A histidine in an exposed loop marks the site on this target, a cupin domain-containing protein from Comamonadaceae. The binder was an antibody Fv, with residues numbered sequentially along each chain. All structures and binding effects described here were computed, not measured.

Target: METLPTFDEFRTQALARGADEVLERVWAPGTVLELHTHPFDADALVVQGEMWLGEDGRERRLLAGDTFQLPAGKPHTERYGAEGATYWVARRNV

Starting Fv: VH: QVQLVESGGGVVQPGRSLRLSCAASGFRFRMYEMHWVRQAPGKGLEWVAVMLESSSVKDYVDSVKGRFTISRDNSKNTLYLQMNRLRAEDTAVYYCARHDHTVTGDSDTHSSGGLDVWGQGTTVTVSS VL: DIQMTQSPSSLSASVGDRVTITCRASQGVKKLLGWYQQKPGKAPKRLIYAASNLASGVPSRFSGSGSGTEFTLTISSVQPEDFVTYYCLQDYSLKHTFGGGTKVEIK

The predicted pose of the binder on its target:
């Protein structure tokens, strides 16, 4: 996909796939989220900025257009670049 | 209906500890970011701490770091604030608040609804 | 940390006046700013979220505007119940920050 969807397009597709809610998360520059889990499945699309997602002992850089998926209970870390980042996330209660 | 109820406030001497509780009902507590906000007598609102919907992501106002610990128990729908080494300046009404992540349809802002639900507050007085 | 400077700290108005309250952030917060009303002895109530969105059940005389570092709450025609205190809150960073508050008093 060379063009990002709109938020409404992302939300419509995610709800059709069974997401319970869809939201935008805006993260300030330099934010660091240390190792943690959450109790829901998360399926996200980065739409602006730069972040690093750490999982399974590895860290990968994510930019606009990149996706990530985190099942409930999966340990991970997040850190955000000098401009922060924004992603859209579909969350599913399990 | 969505409700938050704080408890655990009281009168204590400096250096002592208190644990505040915030009982949540009427919503899926584990899906929400939760906050503590305090207000000293005759003063403005001061943000104290946040607990994300994650297992351990939290942050604090600098004046309470190292003394206060925010935590949550999703099985009991309860948010906590453990307050150690209390000082006179910690005297305040303490509010529990939920961060709204519901986005109205035509808005170009999709996630930040601010603090939409507040408890009634519980009073902590630290005095000799 | 992001500092919020709210002005004025107090103002006097008559019923029917237009009231404007301003918050300035020490760094850009995009549109992630809310406005809250607090009556004496009560918990705060959300009025505006994300700079300009009116919360459910809030009268249309309240409006918000701004982005980045400068934000404004406007009450187009102040009513008797509006003579209370108002706070802005940035929720862009994990550490949220309130403005110092504005008490709106009857002239």
């Amino acid at each position: 996909m060379e063009t990002l969807p709109t938020f409404d397009e992302f939300r419509t597709q995610a709800l059709a796939r069974g997401a319970d809610e869809v939201l935008e998360r805006v993260w300030a520059p330099g934010t660091v989220l240390e190792l943690h889990t959450h109790p829901f499945d998360a399926d996200a699309l980065v739409v602006q900025g730069e972040m690093w997602l750490g999982e399974d002992g590895r860290e990968r850089r994510l930019l606009a257009g990149d996706t990530f998926q985190l099942p409930a209970g999966k340990p991970h870390t997040e850190r955000y670049g000098a401009e922060g980042a924004t992603y859209w996330v579909a969350r599913r209660n399990v | 209906q969505v409700q938050l109820v704080e408890s655990g406030g009281g009168v204590v001497q400096p250096g002592r500890s208190l644990r505040l509780s915030c009982a949540a009902s009427g919503f899926r507590f584990r899906m929400y970011e939760m906050h503590w906000v305090r207000q000293a007598p005759g003063k403005g609102l001061e943000w104290v701490a946040v607990m994300l919907e994650s297992s351990s992501v939290k942050d604090y106002v600098d004046s309470v770091k190292g003394r206060f610990t925010i935590s949550r128990d999703n099985s009991k729908n309860t948010l906590y604030l453990q307050m150690n080494r209390l000082r006179a300046e910690d005297t305040a009404v303490y509010y529990c608040a939920r961060h709204d992540h519901t986005v109205t349809g035509d808005s170009d802002t999709h996630s930040s609804g601010g603090l939409d639900v507040w408890g009634q507050g519980t009073t902590v007085t630290v005095s000799s | 940390d992001i500092q919020m400077t709210q002005s004025p700290s107090s103002l006097s108005a008559s019923v029917g006046d237009r009231v404007t309250i301003t918050c300035r952030a020490s760094q850009g917060v995009k549109k992630l700013l809310g406005w809250y009303q607090q009556k004496p002895g009560k918990a705060p109530k959300r009025l505006i979220y994300a700079a300009s969105n009116l919360a459910s059940g809030v009268p249309s005389r309240f409006s918000g505007s701004g982005s980045g570092t400068e934000f404004t709450l406007t009450i187009s025609s102040v009513q008797p119940e509006d003579f209370v205190t108002y706070y802005c809150l940035q929720d862009y960073s994990l550490k949220h920050t309130f403005g110092g508050g504005t008490k709106v008093e009857i002239k």

That histidine, target H36, initially lay against VH S54 and V57 in CDR-H2. Nearby, VH E53 formed salt bridges with target R25 and R91. CDR-H1 reached target P39 and F40, CDR-H3 met target E21, L23 and E24, and VL L32 and Y92 rested on target V26.

The first mutant carried VH S54→D and H101→G, and predicted binding was greatly diminished relative to the start. No reliable pose emerged. VH S54 had packed against target H36, while VH H101 had hydrogen-bonded to target E21 and packed against E21 and L23. Glycine has no side chain for either job, which may have contributed.

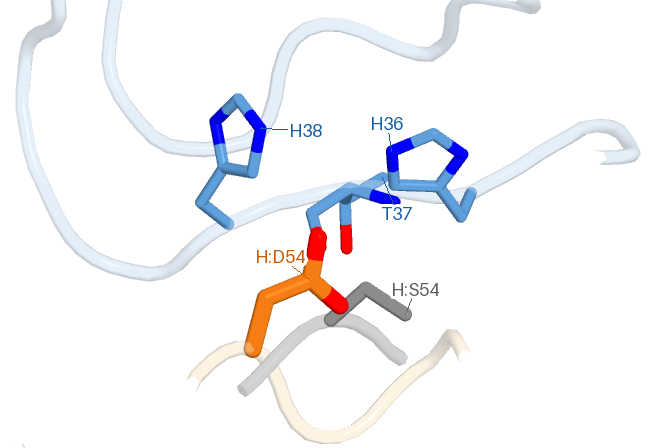
VH S54→D beside target H36, T37 and H38, with the old side chain gray, the new one orange and target residues blue. Here and below, any dashes link polar atoms that lie close in one sampled model; the text follows the consensus of the predictions, so the two can differ.

With VH R30→Y and VL L32→A, the complex was predicted to be much looser than with the starting design. It could not be modelled with confidence. VH R30 had lain against target P39 and hydrogen-bonded to the backbone of V94. Tyrosine may not reproduce that long, flexible reach, and alanine offers less surface than leucine to target V26.

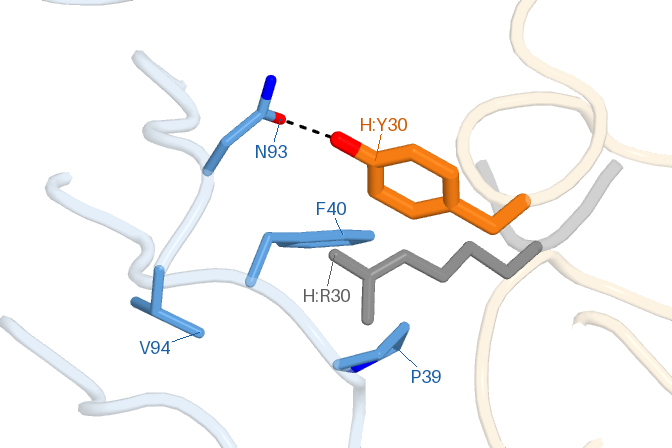
VH R30→Y near target P39, F40, N93 and V94.

For the VH R30→I and M31→E mutant, predicted affinity declined. VH I30 kept the packing on target P39 but lost the bond to V94. VH M31 had packed against target F40 and R91. Glutamate gave that up and, though it hydrogen-bonded to target N93, sat close to E21, where like charges probably repelled.

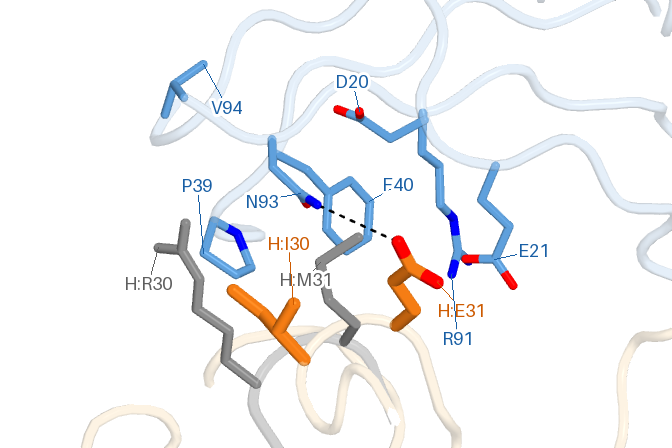
VH M31→E and R30→I near target E21, P39, F40, R91 and N93.

The prediction for VH S54→D with H101→Y was a decline from the starting design. VH D54 packed along target H36, T37 and H38, but neighbouring VH S55 lost its hydrogen bonds to T37. VH Y101 kept target L23 and traded the E21 bond for one to R25. Still, alongside the same aspartate, tyrosine fared better than glycine had, suggesting that bulk at VH 101 helped.

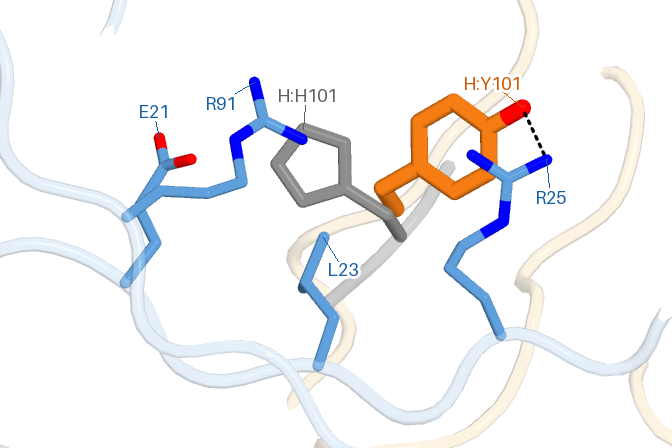
VH H101→Y among target E21, L23, R25 and R91.

The next mutant combined VH L52→S and S111→R, and modelled binding fell sharply. No dependable pose was found. VH L52 had packed against target W27, a ring that a small polar serine would cover poorly. VH S111 had only grazed target E24, and any attraction between that glutamate and the arginine evidently did not rescue the mutant.

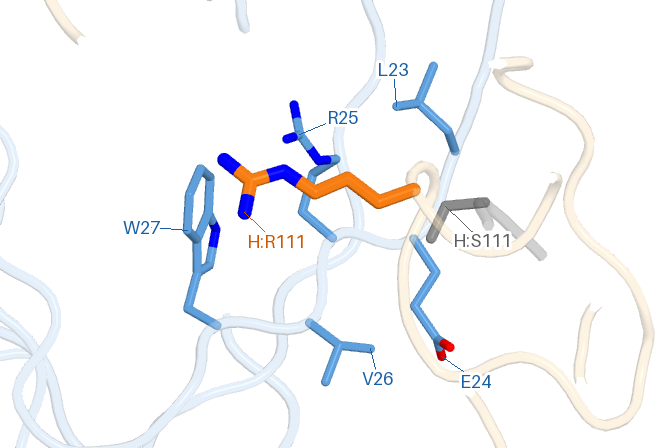
VH S111→R laid onto the earlier design's pose, near target E24, R25 and V26.

The Fv bearing VH S54→R, S55→N, G105→Q and D108→G was expected to form a tighter complex than the start. Where serine had simply packed against target H36, VH R54 hydrogen-bonded to H36 and Y87, packed against H36 and H38, and formed a salt bridge with E78, despite the positive R25 nearby. VH N55 preserved the hydrogen bonds to target T37 and added packing there.

Neither new CDR-H3 residue held a steady contact, while VH H101 exchanged its bond to target E21 for packing on R25. The arginine offered the most plausible explanation for the gain, though it was not tested alone. All four mutations were carried forward.

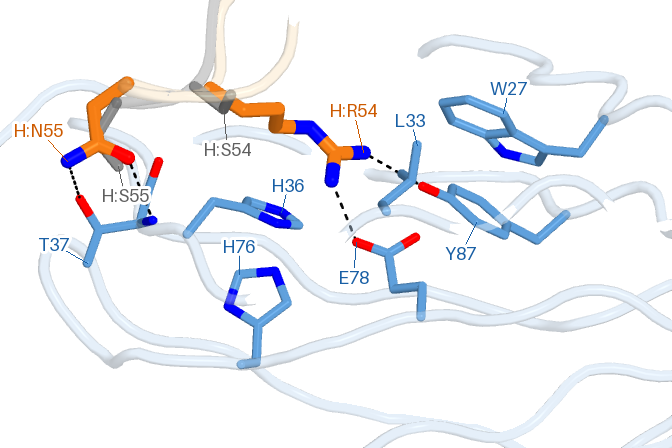
VH S54→R and S55→N among target W27, H36, T37, E78 and Y87.

For the mutant adding VH S56→V and V57→I, predicted affinity improved. VH 56 gave up a hydrogen bond to the backbone of target L35 and packed against H36 instead. VH I57 retained target L33 and H36 and also reached E34. Fuller nonpolar coverage of this loop seemed to outweigh the lost bond, and the pair joined the best design so far.

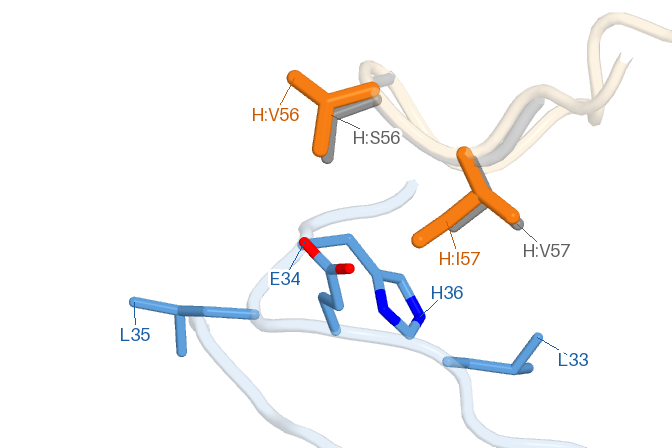
VH V57→I and S56→V along target L33, E34, L35 and H36.

The prediction for VH R28→Y with V56→Q was a steep decline from the best design so far. The model settled on no trustworthy pose. Tyrosine could not replace the salt bridge from VH R28 in CDR-H1 to target E21, and glutamine put a longer, polar side chain where valine had met target H36. Either could have been costly.

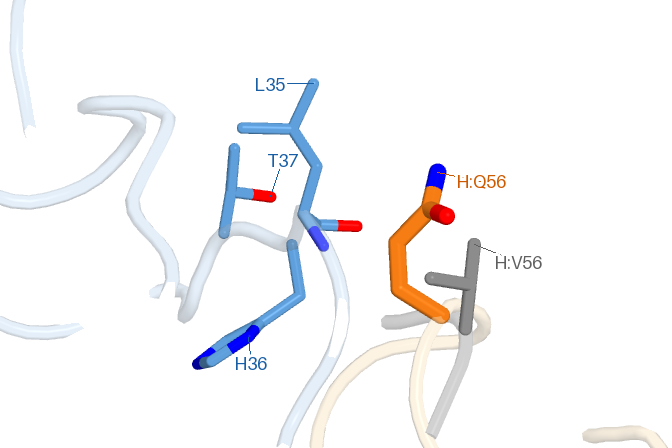
VH V56→Q laid onto the earlier design's pose, beside target L35, H36 and T37.

Another mutant paired VH R30→F with I57→E, and expected binding was greatly weakened. Its placement was uncertain. By this stage VH R30 was hydrogen-bonding to target N93, which a phenylalanine side chain cannot do. Glutamate at VH 57 would bring a charge against target L33 and the acidic E34, probably a poor substitute for isoleucine.

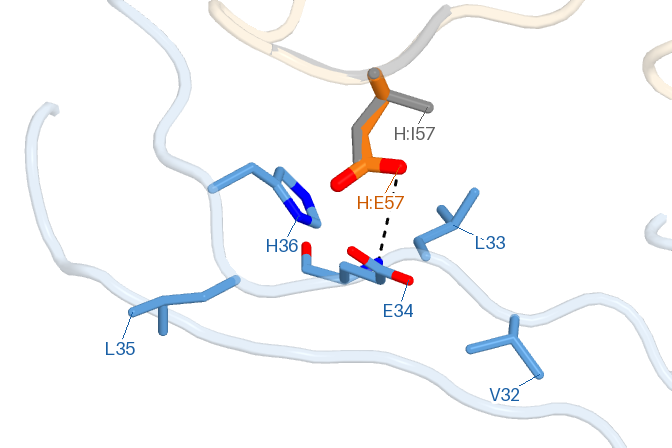
VH I57→E near target L33, E34, L35 and H36.

With VH R28→Y and VL L32→R, the modelled complex was far looser than with the best design so far. The salt bridge to target E21 vanished, and VH Y28 found no lasting partner. VL R32 only brushed target V26, where leucine had packed. VH M31 also lost target F40 and VH H101 lost R25, so the disturbance apparently spread beyond the mutated positions.

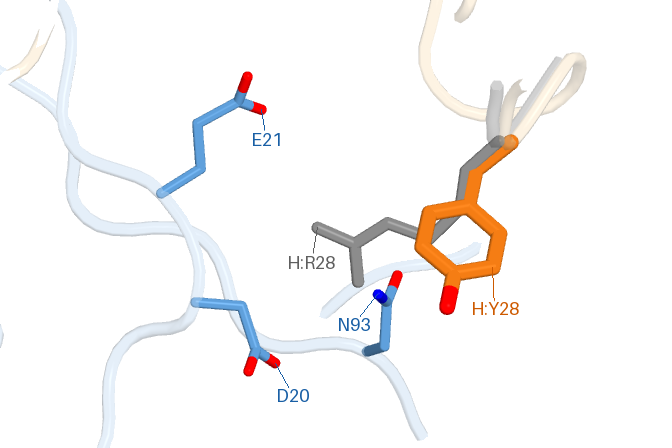
VH R28→Y near target D20, E21 and N93.

For the VH V56→H and V103→I mutant, computed affinity dropped. VH H56 left target H36 and merely skimmed L35. In CDR-H3, VH I103 gained a backbone-to-backbone hydrogen bond with target V22 but lost valine's packing against F7, L23 and E24. One new bond seemingly did not pay for lost packing in two loops.

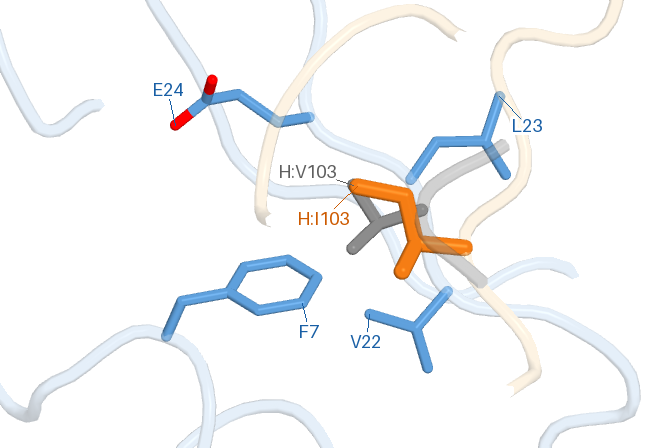
VH V103→I among target F7, V22, L23 and E24.

The prediction for VH R30→T, R54→I and H110→V with VL Y92→V was a large decline from the best design so far. No credible pose remained. Isoleucine could not sustain the polar network of VH R54 with target H36, E78 and Y87, and threonine shortened the reach toward P39 and N93. The valines replaced rings that had packed against the target, VH H110 on F7 and VL Y92 on V26, A28 and P29. The loss could not be pinned on any one mutation.

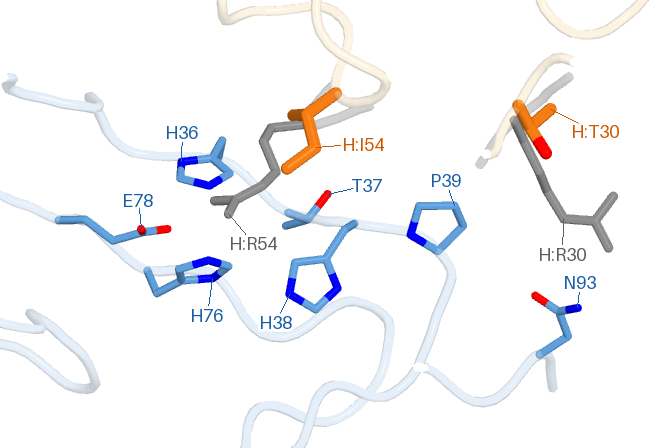
VH R54→I and R30→T near target H36, H38, P39, E78 and N93.

A further mutant carried VH V56→D and VL L32→I, and predicted binding was severely reduced. The complex could not be placed reliably. Aspartate put a charge where valine had packed against target H36. That looked the harsher change, although isoleucine's different branching might also have spoiled the fit to target V26.

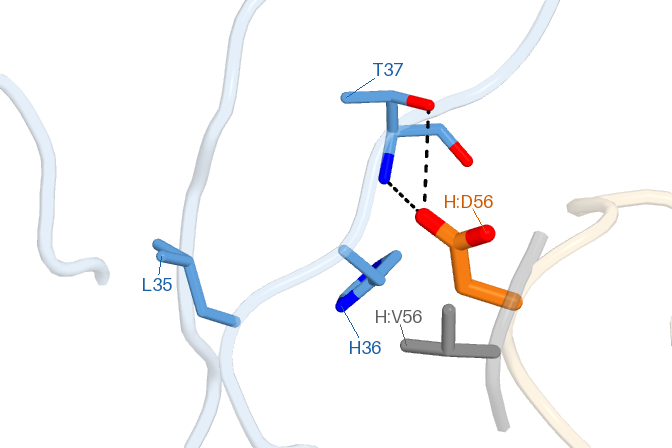
VH V56→D beside target L35, H36 and T37.

The Fv bearing VH D106→Y and VL H96→N was predicted to bind more tightly than the best design so far. Neither original residue had a steady target contact. Afterwards VH Y106 only grazed target F7, and VL N96 still had no partner. VH H101 regained its bond to target E21 but left R25, and VH M31 lost its packing on R91. These contacts did not readily explain the gain. Both mutations were kept.

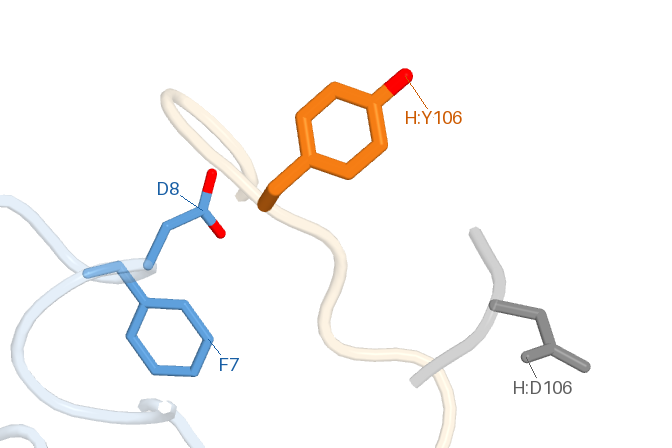
VH D106→Y near target F7 and D8, with the old binder laid onto the new pose.

For the VH M31→Y and T109→A mutant, predicted affinity fell steeply. No convincing pose was obtained. VH M31 had fitted against target F40 and N93, where a rigid ring may have been harder to accommodate. VH T109 had made only slight contact with target E24, though an effect on the shape of CDR-H3 remained possible.

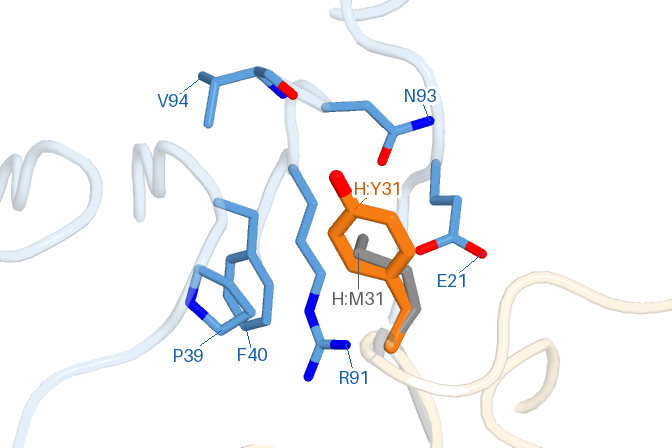
VH M31→Y laid onto the earlier design's pose, near target P39, F40, R91 and N93.

The best design overall therefore carried VH S54→R, S55→N, S56→V, V57→I, G105→Q, D106→Y and D108→G, plus VL H96→N. It had a confidently modelled interface and was predicted to bind far better than the start.

Final Fv: VH: QVQLVESGGGVVQPGRSLRLSCAASGFRFRMYEMHWVRQAPGKGLEWVAVMLERNVIKDYVDSVKGRFTISRDNSKNTLYLQMNRLRAEDTAVYYCARHDHTVTQYSGTHSSGGLDVWGQGTTVTVSS VL: DIQMTQSPSSLSASVGDRVTITCRASQGVKKLLGWYQQKPGKAPKRLIYAASNLASGVPSRFSGSGSGTEFTLTISSVQPEDFVTYYCLQDYSLKNTFGGGTKVEIK

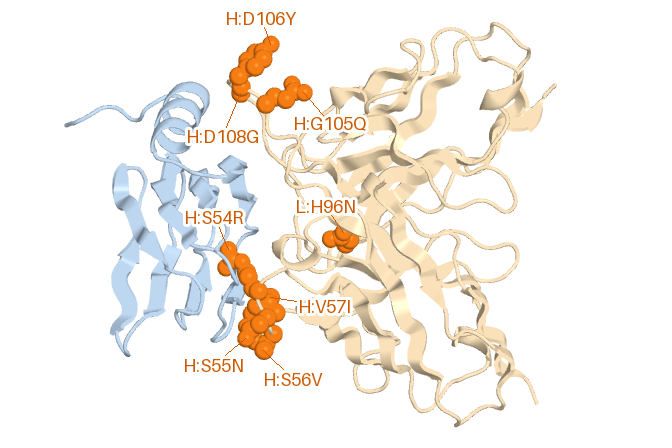
The whole final complex, with the target pale blue, the binder pale orange and side chains that differ from the start as orange spheres.

Mutations always came in groups, so preferences at single positions remain inferences. The predictions favored a CDR-H2 fitted closely around target H36: arginine at VH 54 reaching E78 and Y87, asparagine at VH 55 bonding to T37, and branched nonpolar side chains at VH 56 and 57. Beside them, VH L52 covered target W27, and VH E53 paired with R25 and R91.

Around that core, they favored keeping arginines at VH 28 and 30, flexible methionine at VH 31 against target F40, and histidine at VH 101 by E21 and L23. VH H110 and S111 hydrogen-bonded to target E24, while VL L32 and Y92 supplied packing on V26. The changes to avoid, by these predictions, were acids at VH 31, 54, 56 or 57, larger polar residues at VH 56, loss of those arginines, and shrinking the side chains that covered target L23, V26 and W27.